# A nanobody against a WYL domain-containing protein

The target was a WYL domain-containing protein from Hominiventricola filiformis, possibly a single domain of it.

Target sequence: MAAYAKATFGLYQGNKEKVHIQFPNSMCGVFIDRFGKDITFRPVNAEYSECAVDVNVSPQFFGWIFSLGKNVKVTRPVSVVEQMRKAAEEFVENY

Starting nanobody, numbered sequentially along the chain: QVQLQESGGGLVQAGGSLRLSCAASGNLLSLIIMGWYRQAPGKEREFVAAISWNGNTAYADSVKGRFTISRDNAKNTVYLQMNSLKPEDTAVYYCASLDKSYWGQGTQVTVSS

Co-folded model of the target and the binder:
């Protein structure tokens, strides 16, 4: 079980990072199912919680976050937040 | 299925303290993040505090510094220690899973001046 960063997003190329993800409280189960209950969870307020997970930051990771809807966002680190922004800008440029 | 049962409510004078308990049974994976909510007469239910399985907490601004949420995972119980109580803390207090799928029946807290 030790190397689950690899299992979390397979063998996709990218940089390993500890990433903080904010999500609506109703979606807590999505994050438990994906990352297990043993990762750090932090309630933020009545509407949102945050988790901290080790992920391989990659286009597949960005796509998964985007697929969860606009109310799920990466909050840290700033470098990954900027990568998310650039990924979204690339798609807008196609249209 | 999860069942939640609150206890510990009652009448207390302003400035006093009260400790609420929430006993949980059933499938505990749904209880990774648990919270307390309250509803005063004529008001909407509002968030009070939440706690994760690994002990991280959040509080409504109105109770910060006065209320402490805690949990005993061996007993499947979540607690709300309420200190420096004010009349505006008067409400029915509910224990809930944070996704709001499961709720207790509520326990009345009344703070007299």
């Amino acid at each position: 079980m030790a190397a689950y960063a690899k299992a979390t997003f397979g063998l996709y190329q990218g940089n390993k990072e500890k990433v903080h993800i904010q999500f609506p409280n109703s979606m807590c189960g999505v994050f438990i199912d994906r990352f297990g209950k043993d990762i750090t969870f932090r309630p933020v307020n009545a509407e949102y919680s945050e988790c901290a997970v080790d992920v391989n930051v990659s286009p597949q990771f960005f796509g998964w976050i985007f697929s969860l809807g606009k109310n799920v966002k990466v909050t840290r680190p700033v470098s990954v937040v900027e990568q998310m922004r650039k990924a979204a800008e690339e798609f807008v440029e196609n249209y | 299925q999860v069942q939640l049962q609150e206890s510990g409510g009652g009448l207390v004078q302003a400035g006093g303290s009260l400790r609420l308990s929430c006993a949980a049974s059933g499938n505990l994976l749904s209880l990774i993040i648990m919270g307390w909510y309250r509803q005063a007469p004529g008001k909407e239910r509002e968030f009070v505090a939440a706690i994760s399985w690994n002990g991280n907490t959040a509080y409504a601004d109105s109770v910060k510094g006065r209320f402490t949420i805690s949990r005993d995972n061996a007993k499947n119980t979540v607690y709300l220690q309420m200190n420096s109580l004010k009349p505006e803390d008067t409400a029915v207090y509910y224990c809930a899973s944070l996704d709001k799928s499961y709720w207790g029946q509520g326990t009345q807290v009344t703070v007299s001046s």

All structures and effects on binding were computed from models of the complex, and none was measured.

## CDR1 and CDR3

The first candidate changed L to F at position 29 and I to G at position 33, both in the nanobody's CDR1. The predicted verdict on binding was strongly unfavorable. L29 had rested against target K37, and I33 against target C28, F41 and P43, but the mutant could not be placed reliably. Glycine may have emptied a hydrophobic site, although its effect could not be separated from that of the larger F29.

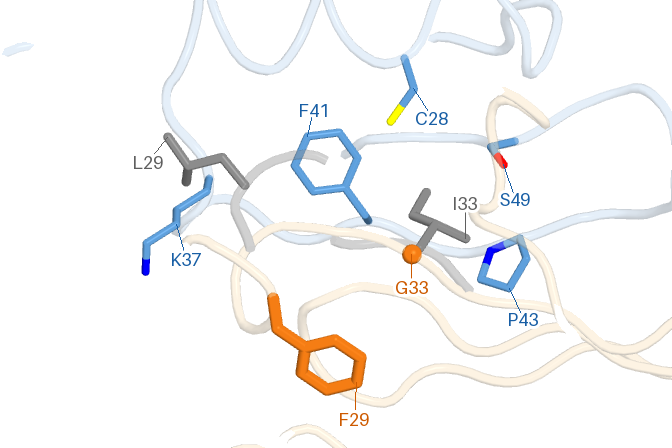
L to F at position 29 and I to G at position 33, laid onto the earlier pose, with old side chains gray, new ones orange and target residues, including C28, K37, F41 and P43, blue. The close-ups each come from a single predicted structure, whose polar contacts are dashed; a bond that most other predictions lack is treated as absent in the text.

It seemed that L to G at position 98 in CDR3, when placed in the starting design, was highly favorable to predicted binding. Where leucine had leaned on target N25, G98 formed a backbone hydrogen bond to it. Removing the side chain probably let the loop approach more closely. Elsewhere, binder I32 gained contact with target C28, binder Y37 reached target A46, and binder K100 formed a salt bridge with target E47, while binder L29 and I33 lost target K37 and F41, respectively. This candidate became the current lead.

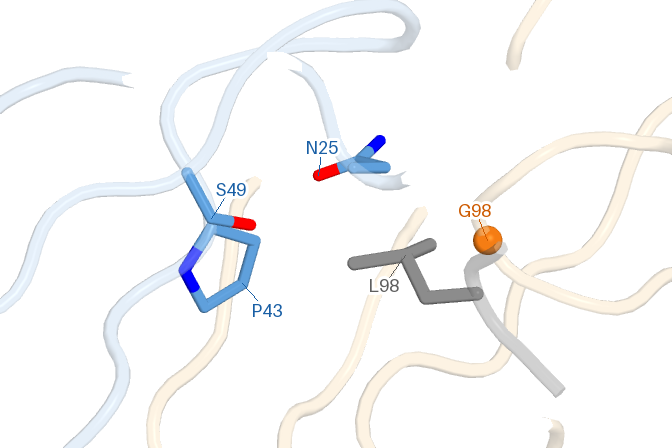
L to G at position 98, with target N25, P43 and S49.

## CDR2, its neighbors and the target segment from T40 to V44

The next candidate combined L to Y at position 29 with S to T at position 52 in CDR2. What the pair did to modelled binding was weaken it severely, leaving no dependable arrangement of the complex. In the current lead, L29 only grazed target I32, whereas S52 lay against target F41 and hydrogen-bonded to its backbone. Threonine's extra methyl group may have crowded that bond, but the tyrosine could also have been responsible.

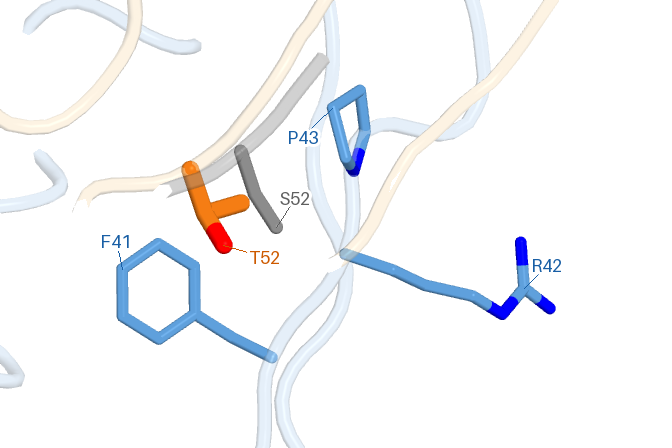
S to T at position 52, with target F41, R42 and P43.

With A to V at position 58 in CDR2, predicted binding went up. Alanine had touched target P43, and valine extended that contact along the strand to V44. Binder I33 also gained target N25, while framework F47 lost target N45. The branched side chain apparently covered this nonpolar stretch better than a lone methyl group, and V58 joined G98 in the current lead.

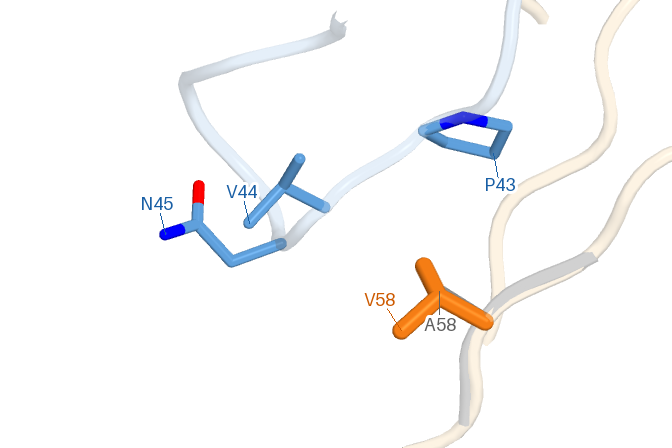
A to V at position 58, with target P43, V44 and N45.

What N to A at position 54 produced was much weaker predicted binding. This CDR2 asparagine had sat against target T40 and hydrogen-bonded to the backbone of target F41. With alanine, which has no polar side chain, the nanobody found no convincing position, suggesting that the amide helped anchor the loop.

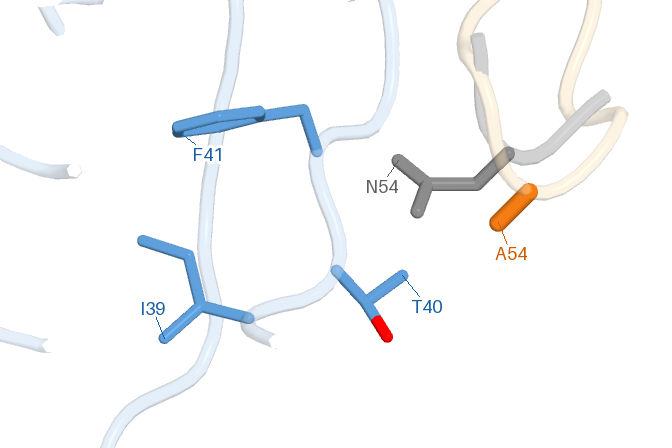
N to A at position 54, with target I39, T40 and F41.

For N to L at position 54 together with K to Y at position 100, the computed verdict was strongly unfavorable. Leucine is close to asparagine in size but could not supply its hydrogen bond to target F41. K100, in CDR3, had touched target A46 and paired with target E47 through a charge that tyrosine lacks. The mutant's placement was uncertain, and either loss might have explained it.

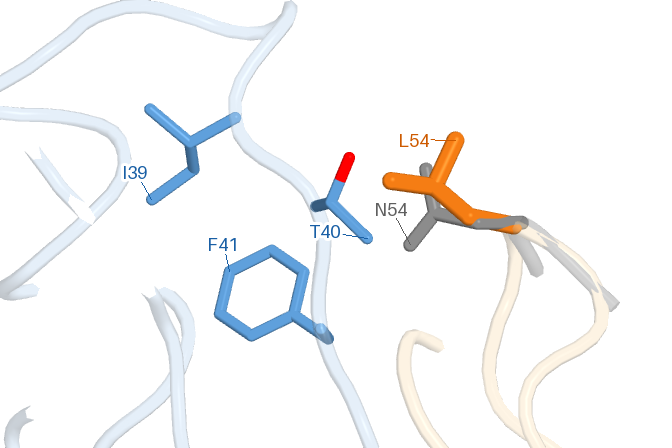
N to L at position 54, laid onto the earlier pose beside target I39, T40 and F41.

## Beside the target helix

It seemed that I to Y at position 33, when placed in the current lead, was very unfavorable to predicted binding. Isoleucine had fitted against target N25 and the helix residue C28, and no trustworthy complex emerged with tyrosine. The site was probably too confined for a long, rigid ring with a polar tip.

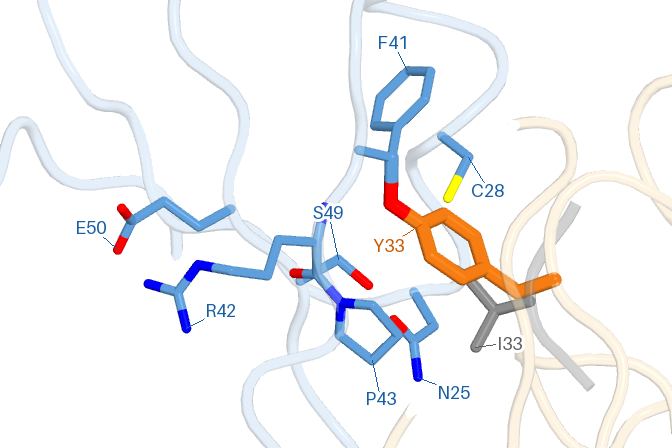
I to Y at position 33, with target N25, C28, F41, P43 and S49.

What W to F at position 53 did to modelled binding was leave it about as it was. The CDR2 tryptophan had touched I32 of the target helix, while phenylalanine made no consistent contact with the target. That interaction therefore appeared to contribute little. The current lead kept W53.

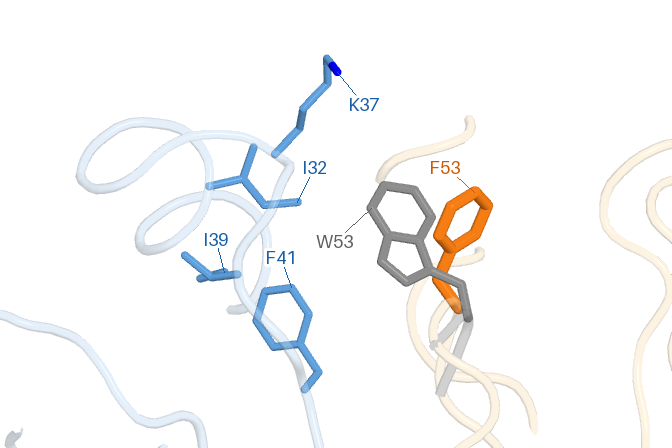
W to F at position 53, with target I32, K37, I39 and F41.

## The target strand and nearby loops

With V to I at position 58 and D to Y at position 99, expected binding went down sharply. V58 had covered target P43 and V44, and D99 in CDR3 had lain against target S26. The mutant could not be positioned with confidence. Both mutations added bulk and one removed a charge, so the cause could not be assigned to either.

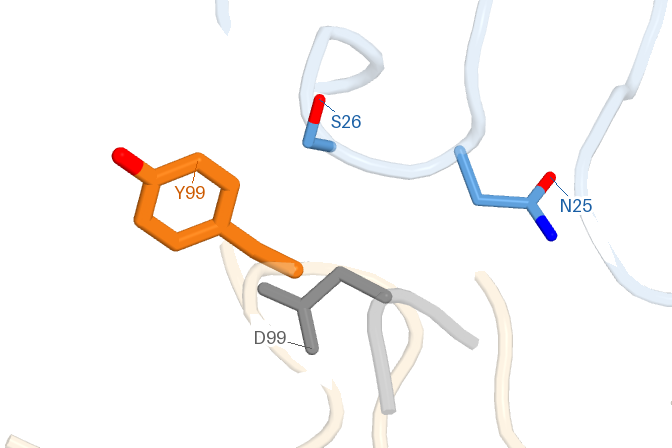
D to Y at position 99, with target N25 and S26.

What V to N at position 58 produced was far weaker computed binding. Asparagine kept the contact with target P43 and exchanged valine's packing against target V44 for a hydrogen bond to that residue's backbone. A polar group must shed water to enter an interface, and the new bond probably did not repay that cost and the lost nonpolar contact.

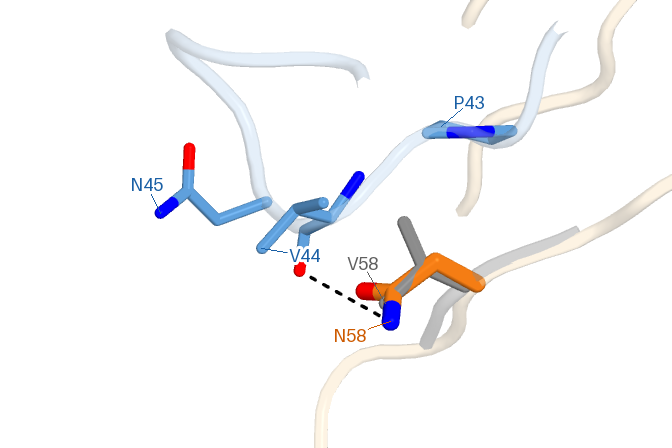
V to N at position 58, with target P43, V44 and N45.

For K to I at position 100, the predicted verdict was strongly unfavorable. Lysine had run alongside target A46 and formed the salt bridge to target E47, while the isoleucine mutant had no well-defined binding mode. Hydrocarbon alone seemed a poor substitute for a flexible, positively charged side chain, which also fitted the earlier candidate carrying Y100.

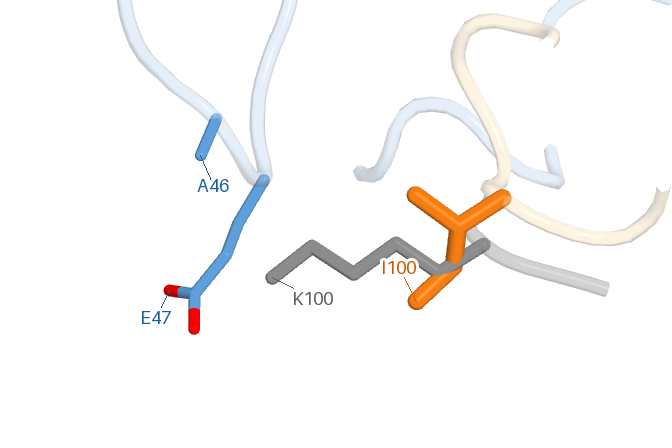
K to I at position 100, with target A46 and E47.

It seemed that N to F at position 54 and D to F at position 99, placed together in the current lead, were very unfavorable to modelled binding. Aromatic rings replaced the polar groups that had met target T40 and F41 from CDR2 and target S26 from CDR3, and no credible placement remained. The alanine result suggested that losing N54 could have been enough, so the effect of F99 stayed unknown.

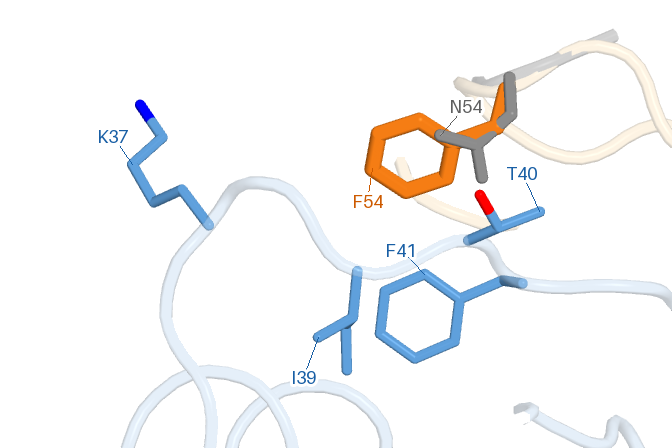
N to F at position 54, laid onto the earlier pose beside target K37, I39, T40 and F41.

## CDR1 and CDR2 around target F41 and P43

What I to V at position 51 did to predicted binding was leave it essentially unchanged. Both side chains at this CDR2 position only brushed target P43, so the shorter one presumably had little contact to lose. The mutation was not carried forward.

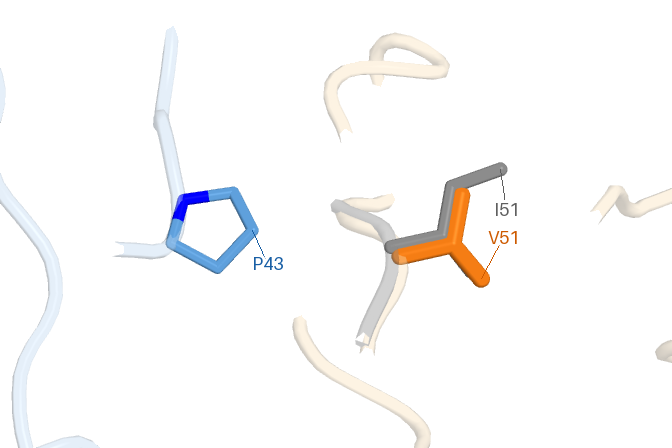
I to V at position 51, with target P43.

With I to V at position 33, computed binding fell steeply. Isoleucine had pressed against target N25 and C28, whereas valine merely skimmed those residues and target S49. The same small trimming that was tolerated at position 51 thus mattered greatly here. Together with the tyrosine result, this suggested a site with a narrow tolerance for size.

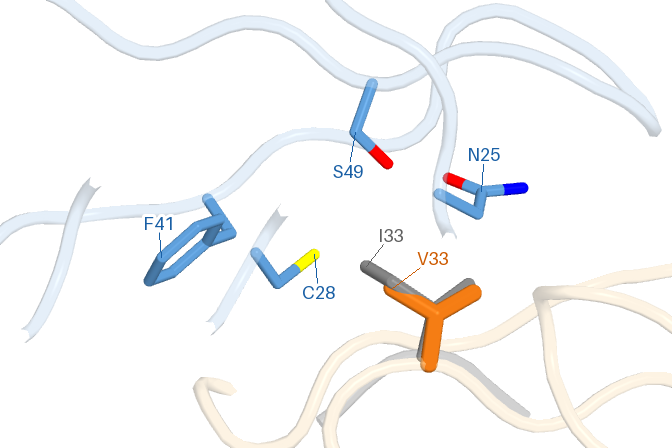
I to V at position 33, with target N25, C28, F41 and S49.

What N to D at position 54 produced was weaker predicted binding, though the loss was smaller than with alanine. Aspartate retained the contact with target T40 but lost the hydrogen bond to the backbone of target F41. It has nearly the shape of asparagine but lacks the amide NH2, so N54 probably served as a hydrogen-bond donor. None of the replacements tried there could fill that role.

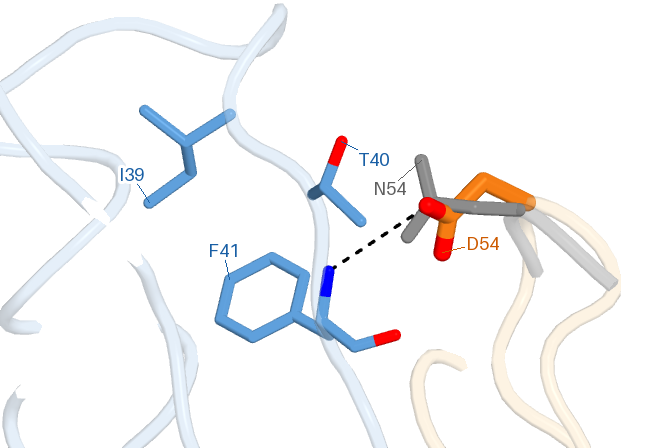
N to D at position 54, with target I39, T40 and F41.

For W to V at position 53 combined with N to L at position 56, the predicted verdict was favorable. V53 gave up the tryptophan's contact with target I32 and made no lasting one of its own. L56 stayed against target R42 but lost the asparagine's hydrogen bond to the backbone of target F41. Binder S52 gained contact with target P43 as binder A50 lost it, and binder Y37 parted from target A46.

Leucine may have suited the aliphatic stem of target R42, but the contacts did not clearly explain the gain, and neither mutation was tested alone. Both entered the current lead.

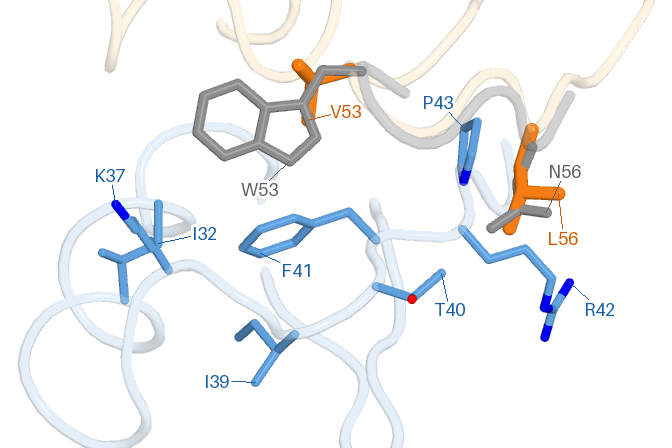
W to V at position 53 and N to L at position 56, with target I32, F41, R42 and P43.

## The interface as a whole

The best design carried V53, L56, V58 and G98. Its predicted binding was far better than that of the starting nanobody, and its interface was modelled with confidence.

Final sequence: QVQLQESGGGLVQAGGSLRLSCAASGNLLSLIIMGWYRQAPGKEREFVAAISVNGLTVYADSVKGRFTISRDNAKNTVYLQMNSLKPEDTAVYYCASGDKSYWGQGTQVTVSS

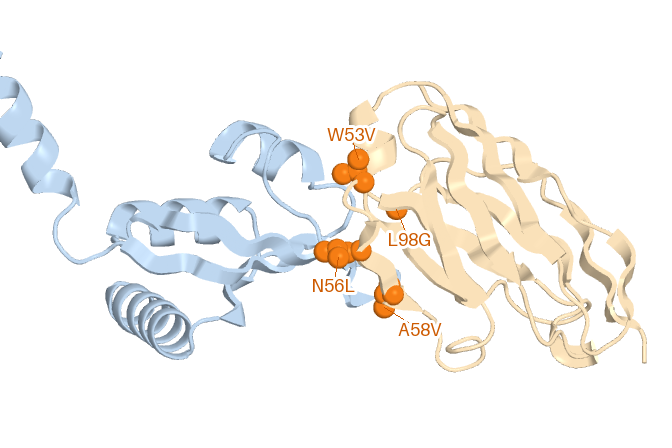
The final complex, with the target pale blue, the binder pale orange and the side chains that differ from the start as orange spheres.

The predictions favored a binder that met the target's backbone with precise polar groups and its nonpolar patches with closely fitted aliphatic side chains. In CDR2, S52 and N54 hydrogen-bonded to the backbone of target F41, with the neutral amide preferred at position 54. Valine was the best residue tried at position 58, over target P43 to N45, and V53 and L56 were favored as a pair. In CDR1, binder I32 covered target C28, I32 and F41, while position 33 called for isoleucine against target N25 and C28. Framework F47 lay against target A46. In CDR3, the models favored glycine at position 98 for a backbone hydrogen bond to target N25, and a positive K100 opposite target E47. D99 remained beside target S26, though it was never changed alone.

The predictions argued against enlarging or shortening I33, removing the donor at position 54, putting a polar residue at position 58, or replacing the charge at position 100 with a hydrophobic group. No candidate that introduced an aromatic residue improved predicted binding. The value of a hydrogen bond appeared to depend on its site: the one from N54 seemed important, the one from N56 could be given up, and the one from N58 did not make up for the loss of valine.